The target was a YdhG-like domain-containing protein from Chloroflexota.

Target sequence: MTTPHQEFLSEFADDRKPLVEAVLYAVIEECPDLTETIKWNAPTFCDNSKDRMTIMLHKQDRVGLILHTGARPKEDKKAPPLYQDDTGLLEWNSNIRATLTFRDLTDFSSKRNLFKMAVKRWVEATKSL

Starting minibinder sequence: HLSGEDRREERRRAYKRMLRLLLAAQLDVYENIDTVAAETVRRTYRQLRRFQRRFGISDQEIIDMLSLFGVPYGDAKKLMEFLKRVYRAQ

Predicted starting complex, target first:
């Protein structure tokens, strides 16, 4: 049975395909309980039917992964950040949204262990949301 | 000449292509809001309106898309307003 991300990749004619594959596979390897979907024509991971991570492809020289809590987050400017990032990889967009960015496979490989730690912590931090 | 299945497939491919281009254009404007040329903003808005008319996409759905792709929700609403304002001002 072909998964949504496998179907997306089969139609993805882009030089970045190996990098996208590496990112997607690392997420599932670390967080096997996440499920796959496609939102706005981008690979997305869900936890208990709540969207949590989405691939960013709009910049041609990189692949990004958005860590988020959904398209219409409940705004709470008084809430603390979900957790204090000790990986150095997260670029925070708000208290509840951050981006990881990779330029190529060499860049991703050098960050892979920290990346897996970051996505695991995101799933843990957003479990109750 | 084209079957109903072929027409739906072609429409789906057009949607995917236009969505990617539109997303890239809007995020580029957002990331460069202080320096972006007015002509670029107007072109982006025209593309947005074509996409919305062609696929029946509401302003709210566009705002939701931007938010999903990393624009804080309030900023996504403001970006929509900015695009409209610059377009109307010529």
């Amino acid at each position: 049975m072909t998964t949504p991300h496998q179907e997306f990749l089969s139609e993805f004619a882009d030089d970045r395909k190996p990098l996208v594959e590496a990112v997607l596979y690392a997420v599932i390897e670390e967080c096997p309980d996440l499920t796959e979907t496609i939102k706005w024509n981008a690979p997305t991971f869900c936890d208990n039917s709540k969207d949590r991570m989405t691939i960013m492809l709009h910049k041609q020289d990189r692949v990004g992964l958005i860590l988020h809590t959904g398209a219409r987050p409940k705004e709470d400017k008084k809430a603390p950040p979900l957790y204090q990032d000790d990986t150095g990889l997260l670029e925070w967009n708000s208290n509840i949204r951050a981006t990881l960015t990779f330029r190529d496979l060499t860049d991703f490989s050098s960050k892979r262990n920290l990346f897996k730690m970051a996505v695991k912590r995101w799933v843990e931090a957003t479990k109750s949301l | 000449h084209l079957s109903g299945e072929d027409r739906r497939e072609e429409r789906r491919r057009a949607y995917k292509r236009m969505l990617r281009l539109l997303l890239a254009a809007q995020l580029d404007v957002y990331e460069n809001i202080d320096t972006v040329a007015a002509e670029t903003v107007r072109r982006t808005y025209r593309q947005l309106r074509r996409f919305q008319r062609r696929f029946g996409i509401s302003d709210q759905e566009i705002i939701d898309m931007l938010s999903l792709f990393g624009v804080p929700y309030g900023d996504a609403k403001k970006l929509m307003e900015f695009l409209k304002r610059v377009y109307r001002a010529q």

All structures and the effects of all mutations were inferred from computational predictions, not measured.

The first mutant carried E61Q in binder helix 3. Against the target, it was predicted to perform worse than the reference (the best design so far, here the starting one). E61 had packed against W40, in a target loop, whereas the mutant could not be placed with confidence. Glutamine is about the same size as glutamate but neutral, yet E61 had no salt bridge with the target to lose, so the contacts left the decline unexplained.

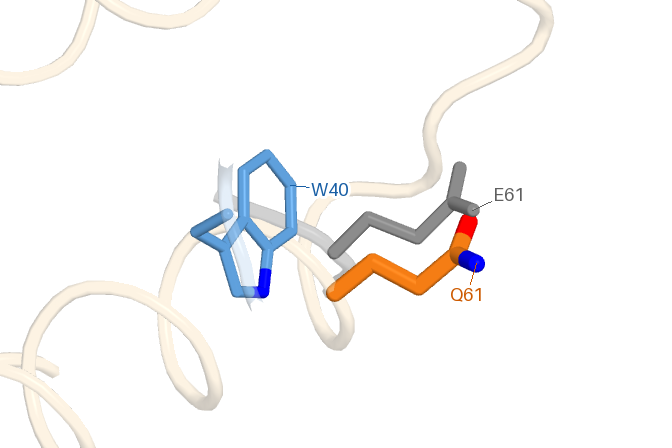
E61Q beside target W40, with the old side chain in gray, the new one in orange and target residues in blue, as in all close-ups. The close-ups each come from a single predicted structure, whose polar contacts are dashed; the text follows the consensus of the predictions, so the two can differ.

Introduced into helix 1 of the reference, E31P was predicted to loosen binding. E31 had formed a salt bridge with target K59, and no reliable complex emerged for the mutant. Proline removes the charge and also lacks the backbone NH that a helix needs for hydrogen bonding, so either change could have contributed.

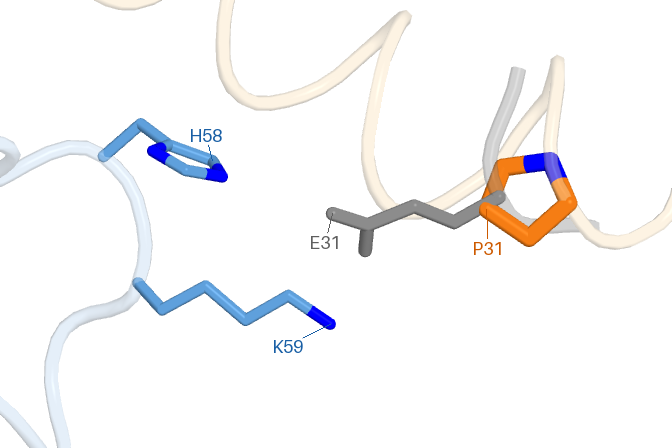
E31P near target H58 and K59, with the mutant overlaid on the reference pose.

The predicted effect of A37S on affinity was strongly beneficial, and this mutant became the reference. Position 37 lay in a binder loop, where neither alanine nor serine made a persistent contact with the target. Elsewhere, binder L68 gained packing against target K39, while binder A24 lost contact with target H58 and binder F69 with target I66. A serine hydroxyl can stabilize a loop by hydrogen bonding to nearby backbone, so an indirect effect was plausible, but the contacts did not account for so large a gain.

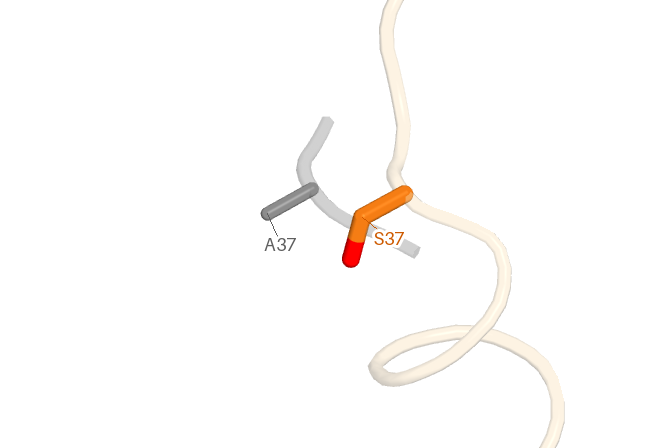
A37S, with no target residue close enough to be drawn.

The I57V mutant was predicted to perform far worse than the reference. I57, in the loop before binder helix 3, had packed against target W40, and the valine form had no dependable binding pose. Valine keeps the branched, hydrophobic character of isoleucine but is one carbon shorter, which suggested that reach toward the tryptophan mattered here.

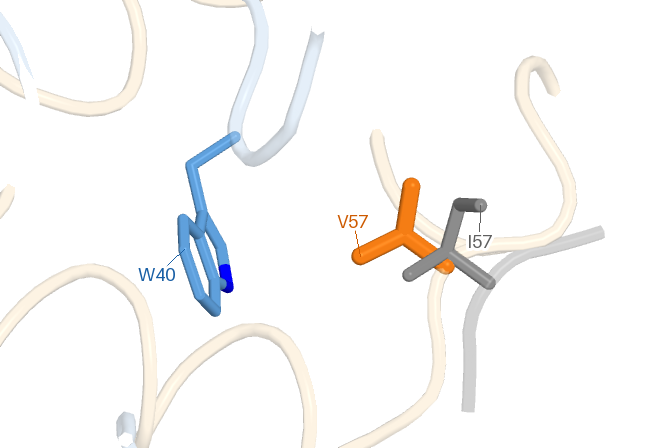
I57V beside target W40.

Together, Y15L in helix 1 and D64V in helix 3 were expected to weaken binding greatly. Y15 had only grazed target W40, whereas D64 had packed against target A71 and R72 and formed a salt bridge with the arginine. The mutant's position on the target was uncertain. Loss of the acidic partner for R72 was the more obvious liability, although the two mutations were not separated.

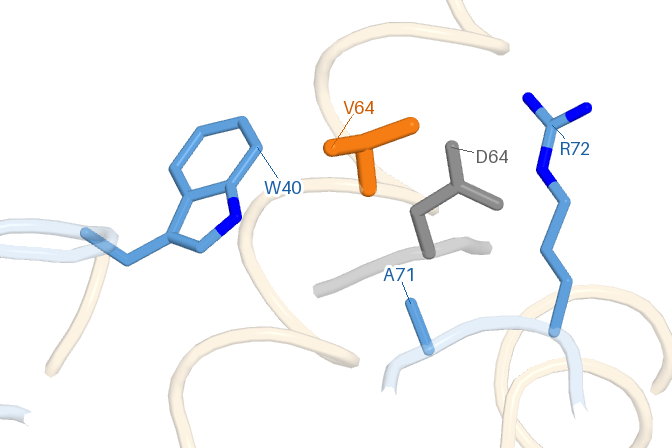
D64V near target W40, A71 and R72, with the mutant overlaid on the reference pose.

For F69I/P72E, the computed effect on affinity was strongly detrimental. F69, in binder helix 3, had rested against target W40, A42 and T54, while P72, in the following loop, lay at the fringe of target E75, N93, S94 and R97. No trustworthy pose was obtained. Isoleucine lacks the broad, flat face of phenylalanine, and glutamate both frees the loop backbone and brings a negative charge near target E75, so either could have been responsible.

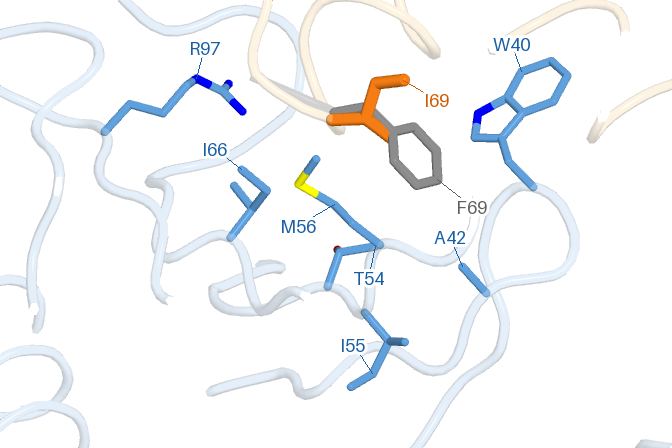
F69I with target W40, A42, T54, I55, M56, I66 and R97.

Against the target, the F69Y/Y73F form was predicted to fare much worse than the reference. Y69 gave up the packing of F69 against target W40, A42 and T54, and instead hydrogen-bonded to the W40 backbone and touched target M56. In helix 4, F73 retained the contact of Y73 with target R72 and added a backbone hydrogen bond to target E75. Binder L68 also gained contact with target A71, and binder D75 formed a salt bridge with target K77. The added hydroxyl may have shifted ring 69 out of its seat at a cost that the new contacts did not repay, but Y73F could not be excluded as a cause.

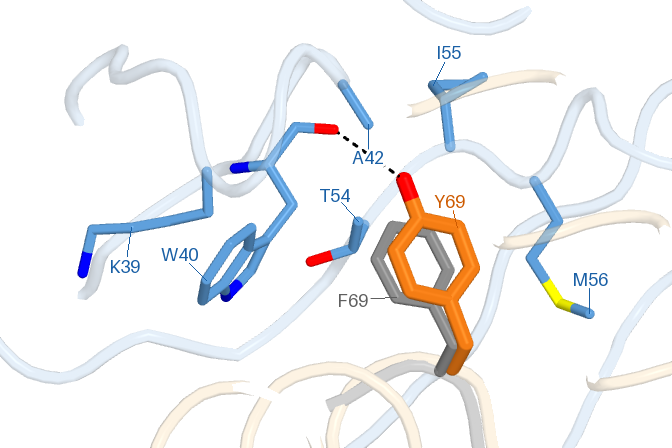
F69Y with target K39, W40, A42, T54, I55 and M56.

Built into the reference, K16R/S67A loosened predicted binding substantially. In helix 1, R16 preserved the salt bridge of K16 with target E11 and its packing against target N41. In helix 3, S67 had packed against target A71 and hydrogen-bonded to its backbone, and had engaged target R97 through both side chain and backbone. A67 merely brushed R97, and binder D64 lost its contact with A71. These changes pointed to the missing serine hydroxyl, although neither mutation was examined alone.

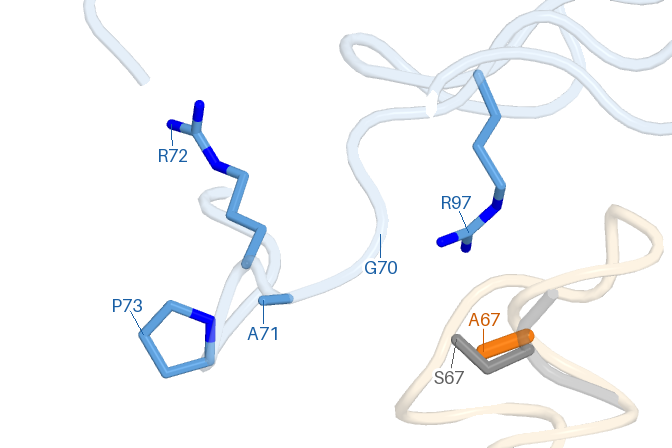
S67A with target G70, A71, R72, P73 and R97.

The expected effect of F69H on affinity was severely detrimental. The packing of F69 against target W40, A42 and T54 gave way to a complex that could not be modelled reliably. Histidine keeps a flat ring, but a smaller and more polar one, so aromatic character alone appeared insufficient for this largely nonpolar site.

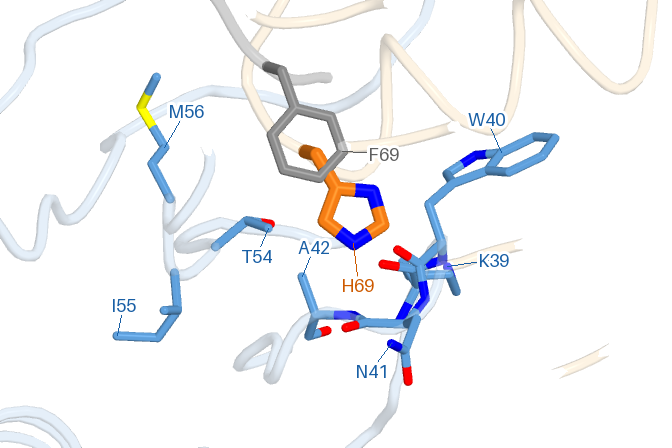
F69H near target K39, W40, N41, A42, T54, I55 and M56, with the mutant overlaid on the reference pose.

The I57L/P72A mutant, altered in two binder loops, was predicted to perform worse than the reference. L57 still packed against target W40, and A72 exchanged the marginal contacts of proline for packing against target K77. Binder L68 gained contact with target A71, binder Y73 with target P73, and binder D75 again paired with target K77. However, binder S67 lost its packing and hydrogen bond with A71, and L68 left target K39. A more flexible loop may have unsettled the neighboring end of helix 3, though the altered shape at position 57 could also have contributed.

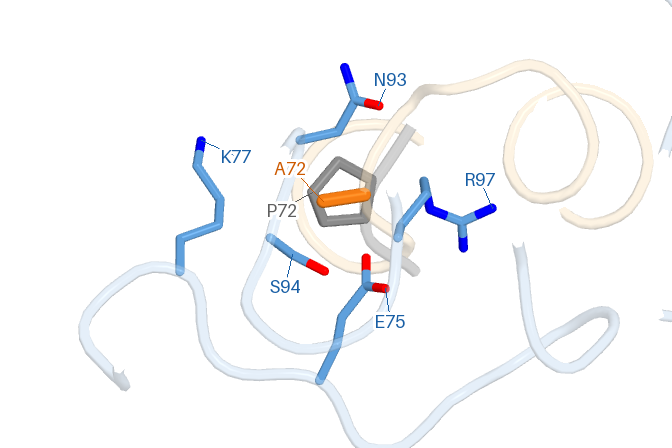
P72A with target E75, K77, N93, S94 and R97.

Placed in the reference, E31M was predicted to weaken binding sharply. Methionine could not replace the salt bridge between E31 and target K59, and the binding pose became uncertain. Because methionine, unlike proline, suits a helix well, this result implicated the lost negative charge more directly than E31P had.

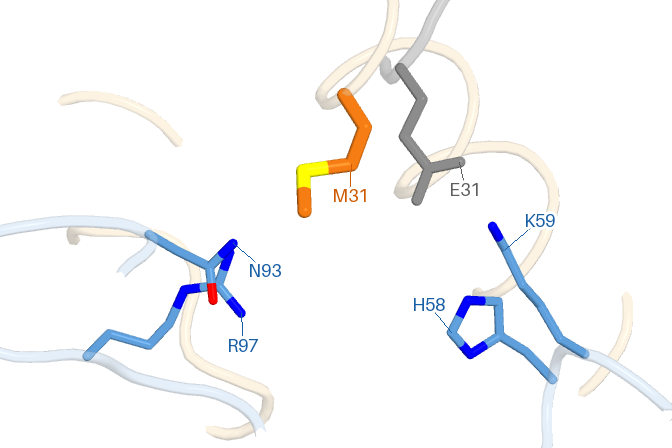
E31M with target H58, K59, N93 and R97.

The modelled effect of Y15N/E31V on affinity was strongly unfavorable. These helix 1 mutations replaced a tyrosine that had lightly touched target W40 and the glutamate that had paired with target K59, and no convincing complex was found. The result agreed with the other uncharged substitutions at position 31. Y15 had now been replaced in two unfavorable double mutants, but its own contribution remained unresolved.

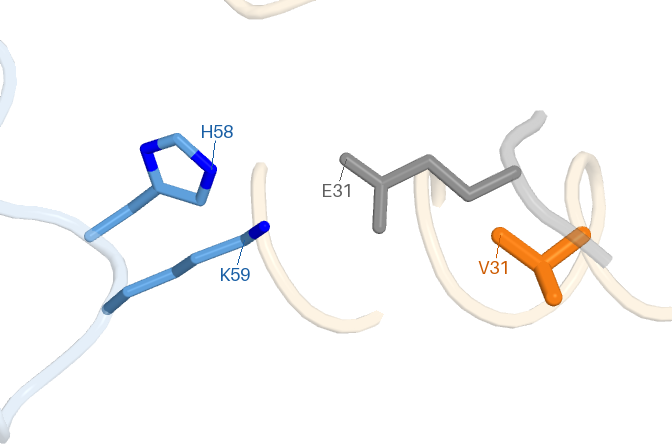
E31V with target H58 and K59.

In the predictions, the L19R form performed far worse against the target than the reference. L19 had packed against target W40 from helix 1, and the arginine mutant could not be positioned with confidence. Arginine can stack on tryptophan, but here it probably put a long, charged side chain into a space suited to a compact hydrophobic one.

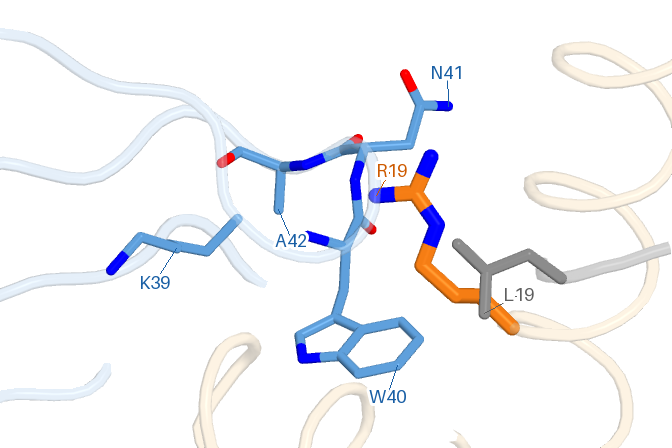
L19R near target K39, W40, N41 and A42, with the mutant overlaid on the reference pose.

Engineered into helix 3, L68Q was predicted to preserve binding, and the reference was left unchanged. L68 had packed against target K39, H68 and G70, whereas Q68 hydrogen-bonded to target D51 and T54. The polar contacts apparently made up for the lost packing, suggesting that this part of the target accepted either kind of side chain.

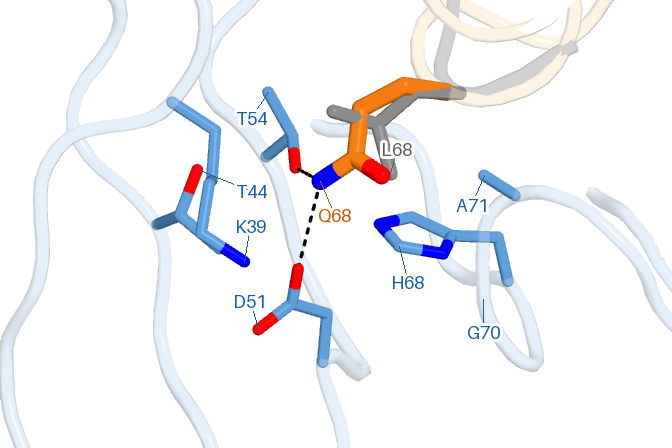
L68Q with target K39, T44, D51, T54, H68, G70 and A71.

The predicted effect of K16E on affinity was highly detrimental. E16 still packed against target N41, but the salt bridge with target E11 was gone, and binder I57 lost contact with target W40. The charge reversal replaced an attraction with a likely repulsion, which may in turn have disturbed the packing around the tryptophan.

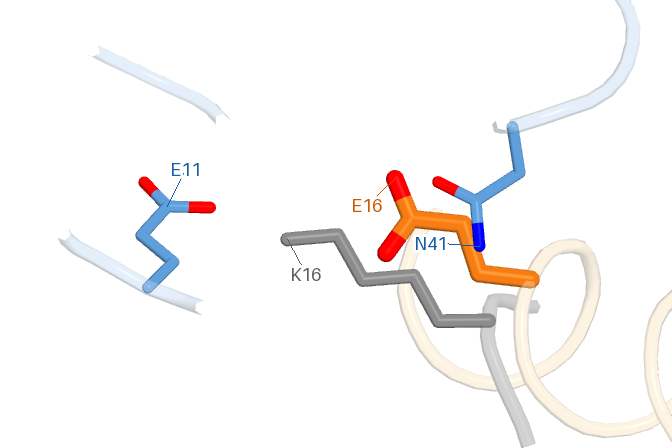
K16E with target E11 and N41.

Against the target, the Q26L/E81D form was predicted to outperform the reference, and it became the new reference, with A37S retained. Neither position 26 in helix 1 nor position 81 in helix 4 contacted the target consistently, before or after mutation. Binder L68 gained packing against target A71, and binder D75 gained a salt bridge with target K77. Both contacts had also appeared in the unfavorable F69Y/Y73F and I57L/P72A mutants, so they were no guarantee of improvement. An effect on the binder's own helix packing was possible, and neither mutation could be credited individually.

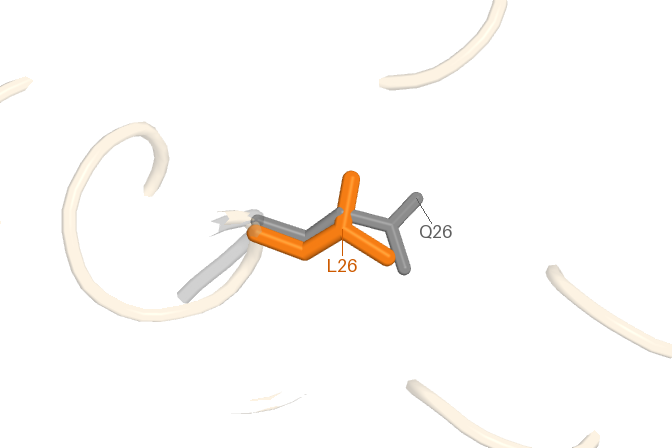
Q26L, with no target residue near enough to be drawn.

Introduced into this reference, F69V was expected to loosen binding markedly. Where phenylalanine had packed against target W40, A42 and T54, valine made only glancing contact with target T54, M56 and I66. It appeared too short to fill the site. Taken with the histidine mutant, and less directly the isoleucine and tyrosine mutants, this suggested a need for a large, flat, nonpolar side chain.

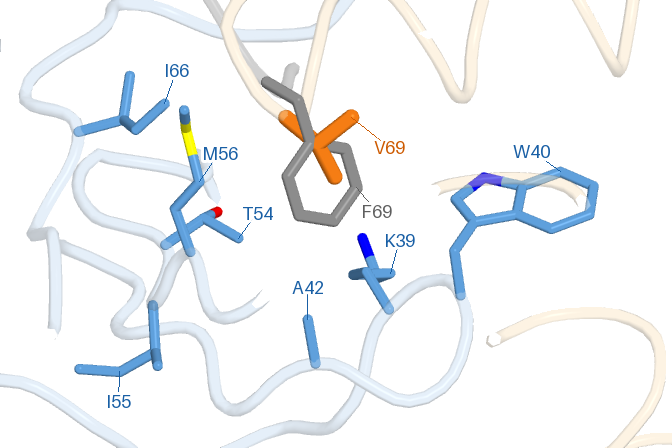
F69V with target K39, W40, A42, T54, I55, M56 and I66.

No appreciable effect on affinity was expected from E61M, which was not carried forward. M61 packed against target W40 as E61 had, and binder P72 gained contact with target S94. A negative charge was therefore apparently dispensable here, at least in this background. Methionine may have suited the tryptophan better than a polar amide did, but E61Q had been made in the starting design, which limited the comparison.

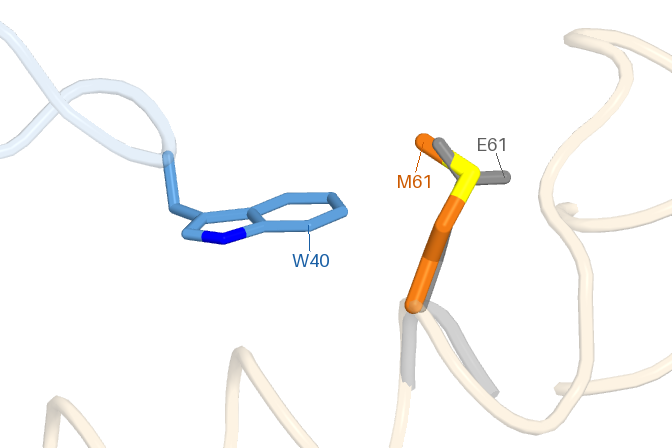
E61M beside target W40.

The L19F mutant was predicted to perform worse against the target than the reference. F19 still packed against target W40, and binder L23 gained contact with target H58. The contact changes offered no clear reason for the decline. Together with L19R, the result suggested that this position favored the size and shape of leucine as well as its hydrophobicity.

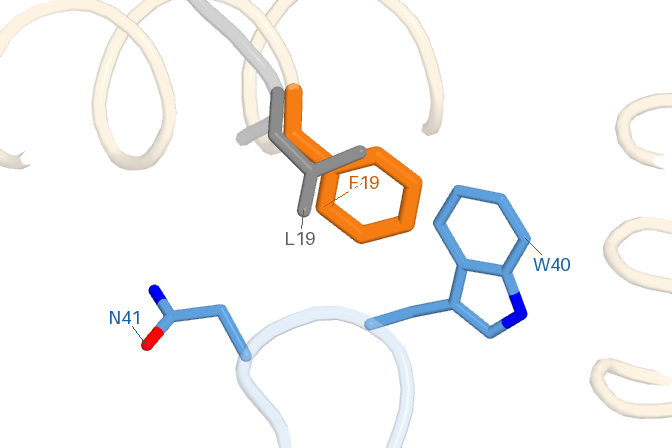
L19F with target W40 and N41.

The best design overall was Q26L/A37S/E81D. It was predicted to bind far better than the starting design, with a confidently modelled interface.

Final sequence: HLSGEDRREERRRAYKRMLRLLLAALLDVYENIDTVSAETVRRTYRQLRRFQRRFGISDQEIIDMLSLFGVPYGDAKKLMDFLKRVYRAQ

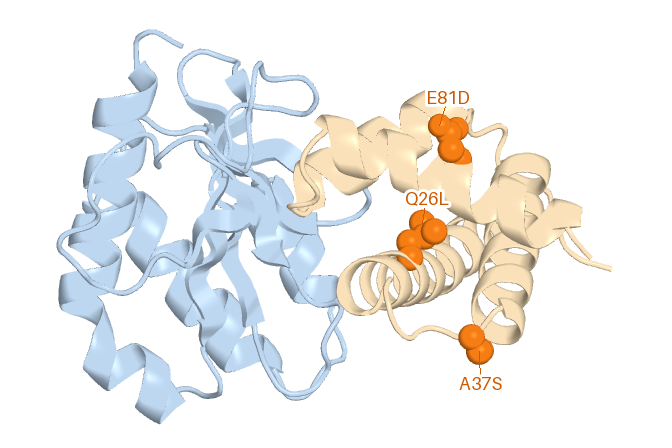
The final complex, with the target in pale blue, the binder in pale orange and side chains that differed from the starting design as orange spheres.

Overall, the predictions favored a binder that surrounded target W40 with closely fitted side chains, supplied here by L19, I57, E61, M65 and F69. Phenylalanine was preferred at binder position 69, where it also covered target A42 and T54, as were leucine at 19 and isoleucine at 57. Around this core, the predictions favored complementary charges: a basic residue at binder position 16 for target E11, which binder R12 also engaged, and an acidic residue at 31 for target K59. Evidence from double mutants further supported an acidic residue at binder position 64 for target R72 and a serine at 67 to hydrogen-bond with target A71 and R97.

The changes to avoid, according to the predictions, were a smaller or more polar side chain at binder position 69, a shorter one at 57, a charged or bulkier one at 19, charge reversal at 16 and loss of charge at 31. Position 68 tolerated glutamine, and position 61 tolerated methionine, although glutamine there was unfavorable. No mutant that altered a direct contact improved on its reference. The predicted gains came from positions without steady target contacts, so the favored approach was to preserve the contacting side chains and vary the scaffold that held them.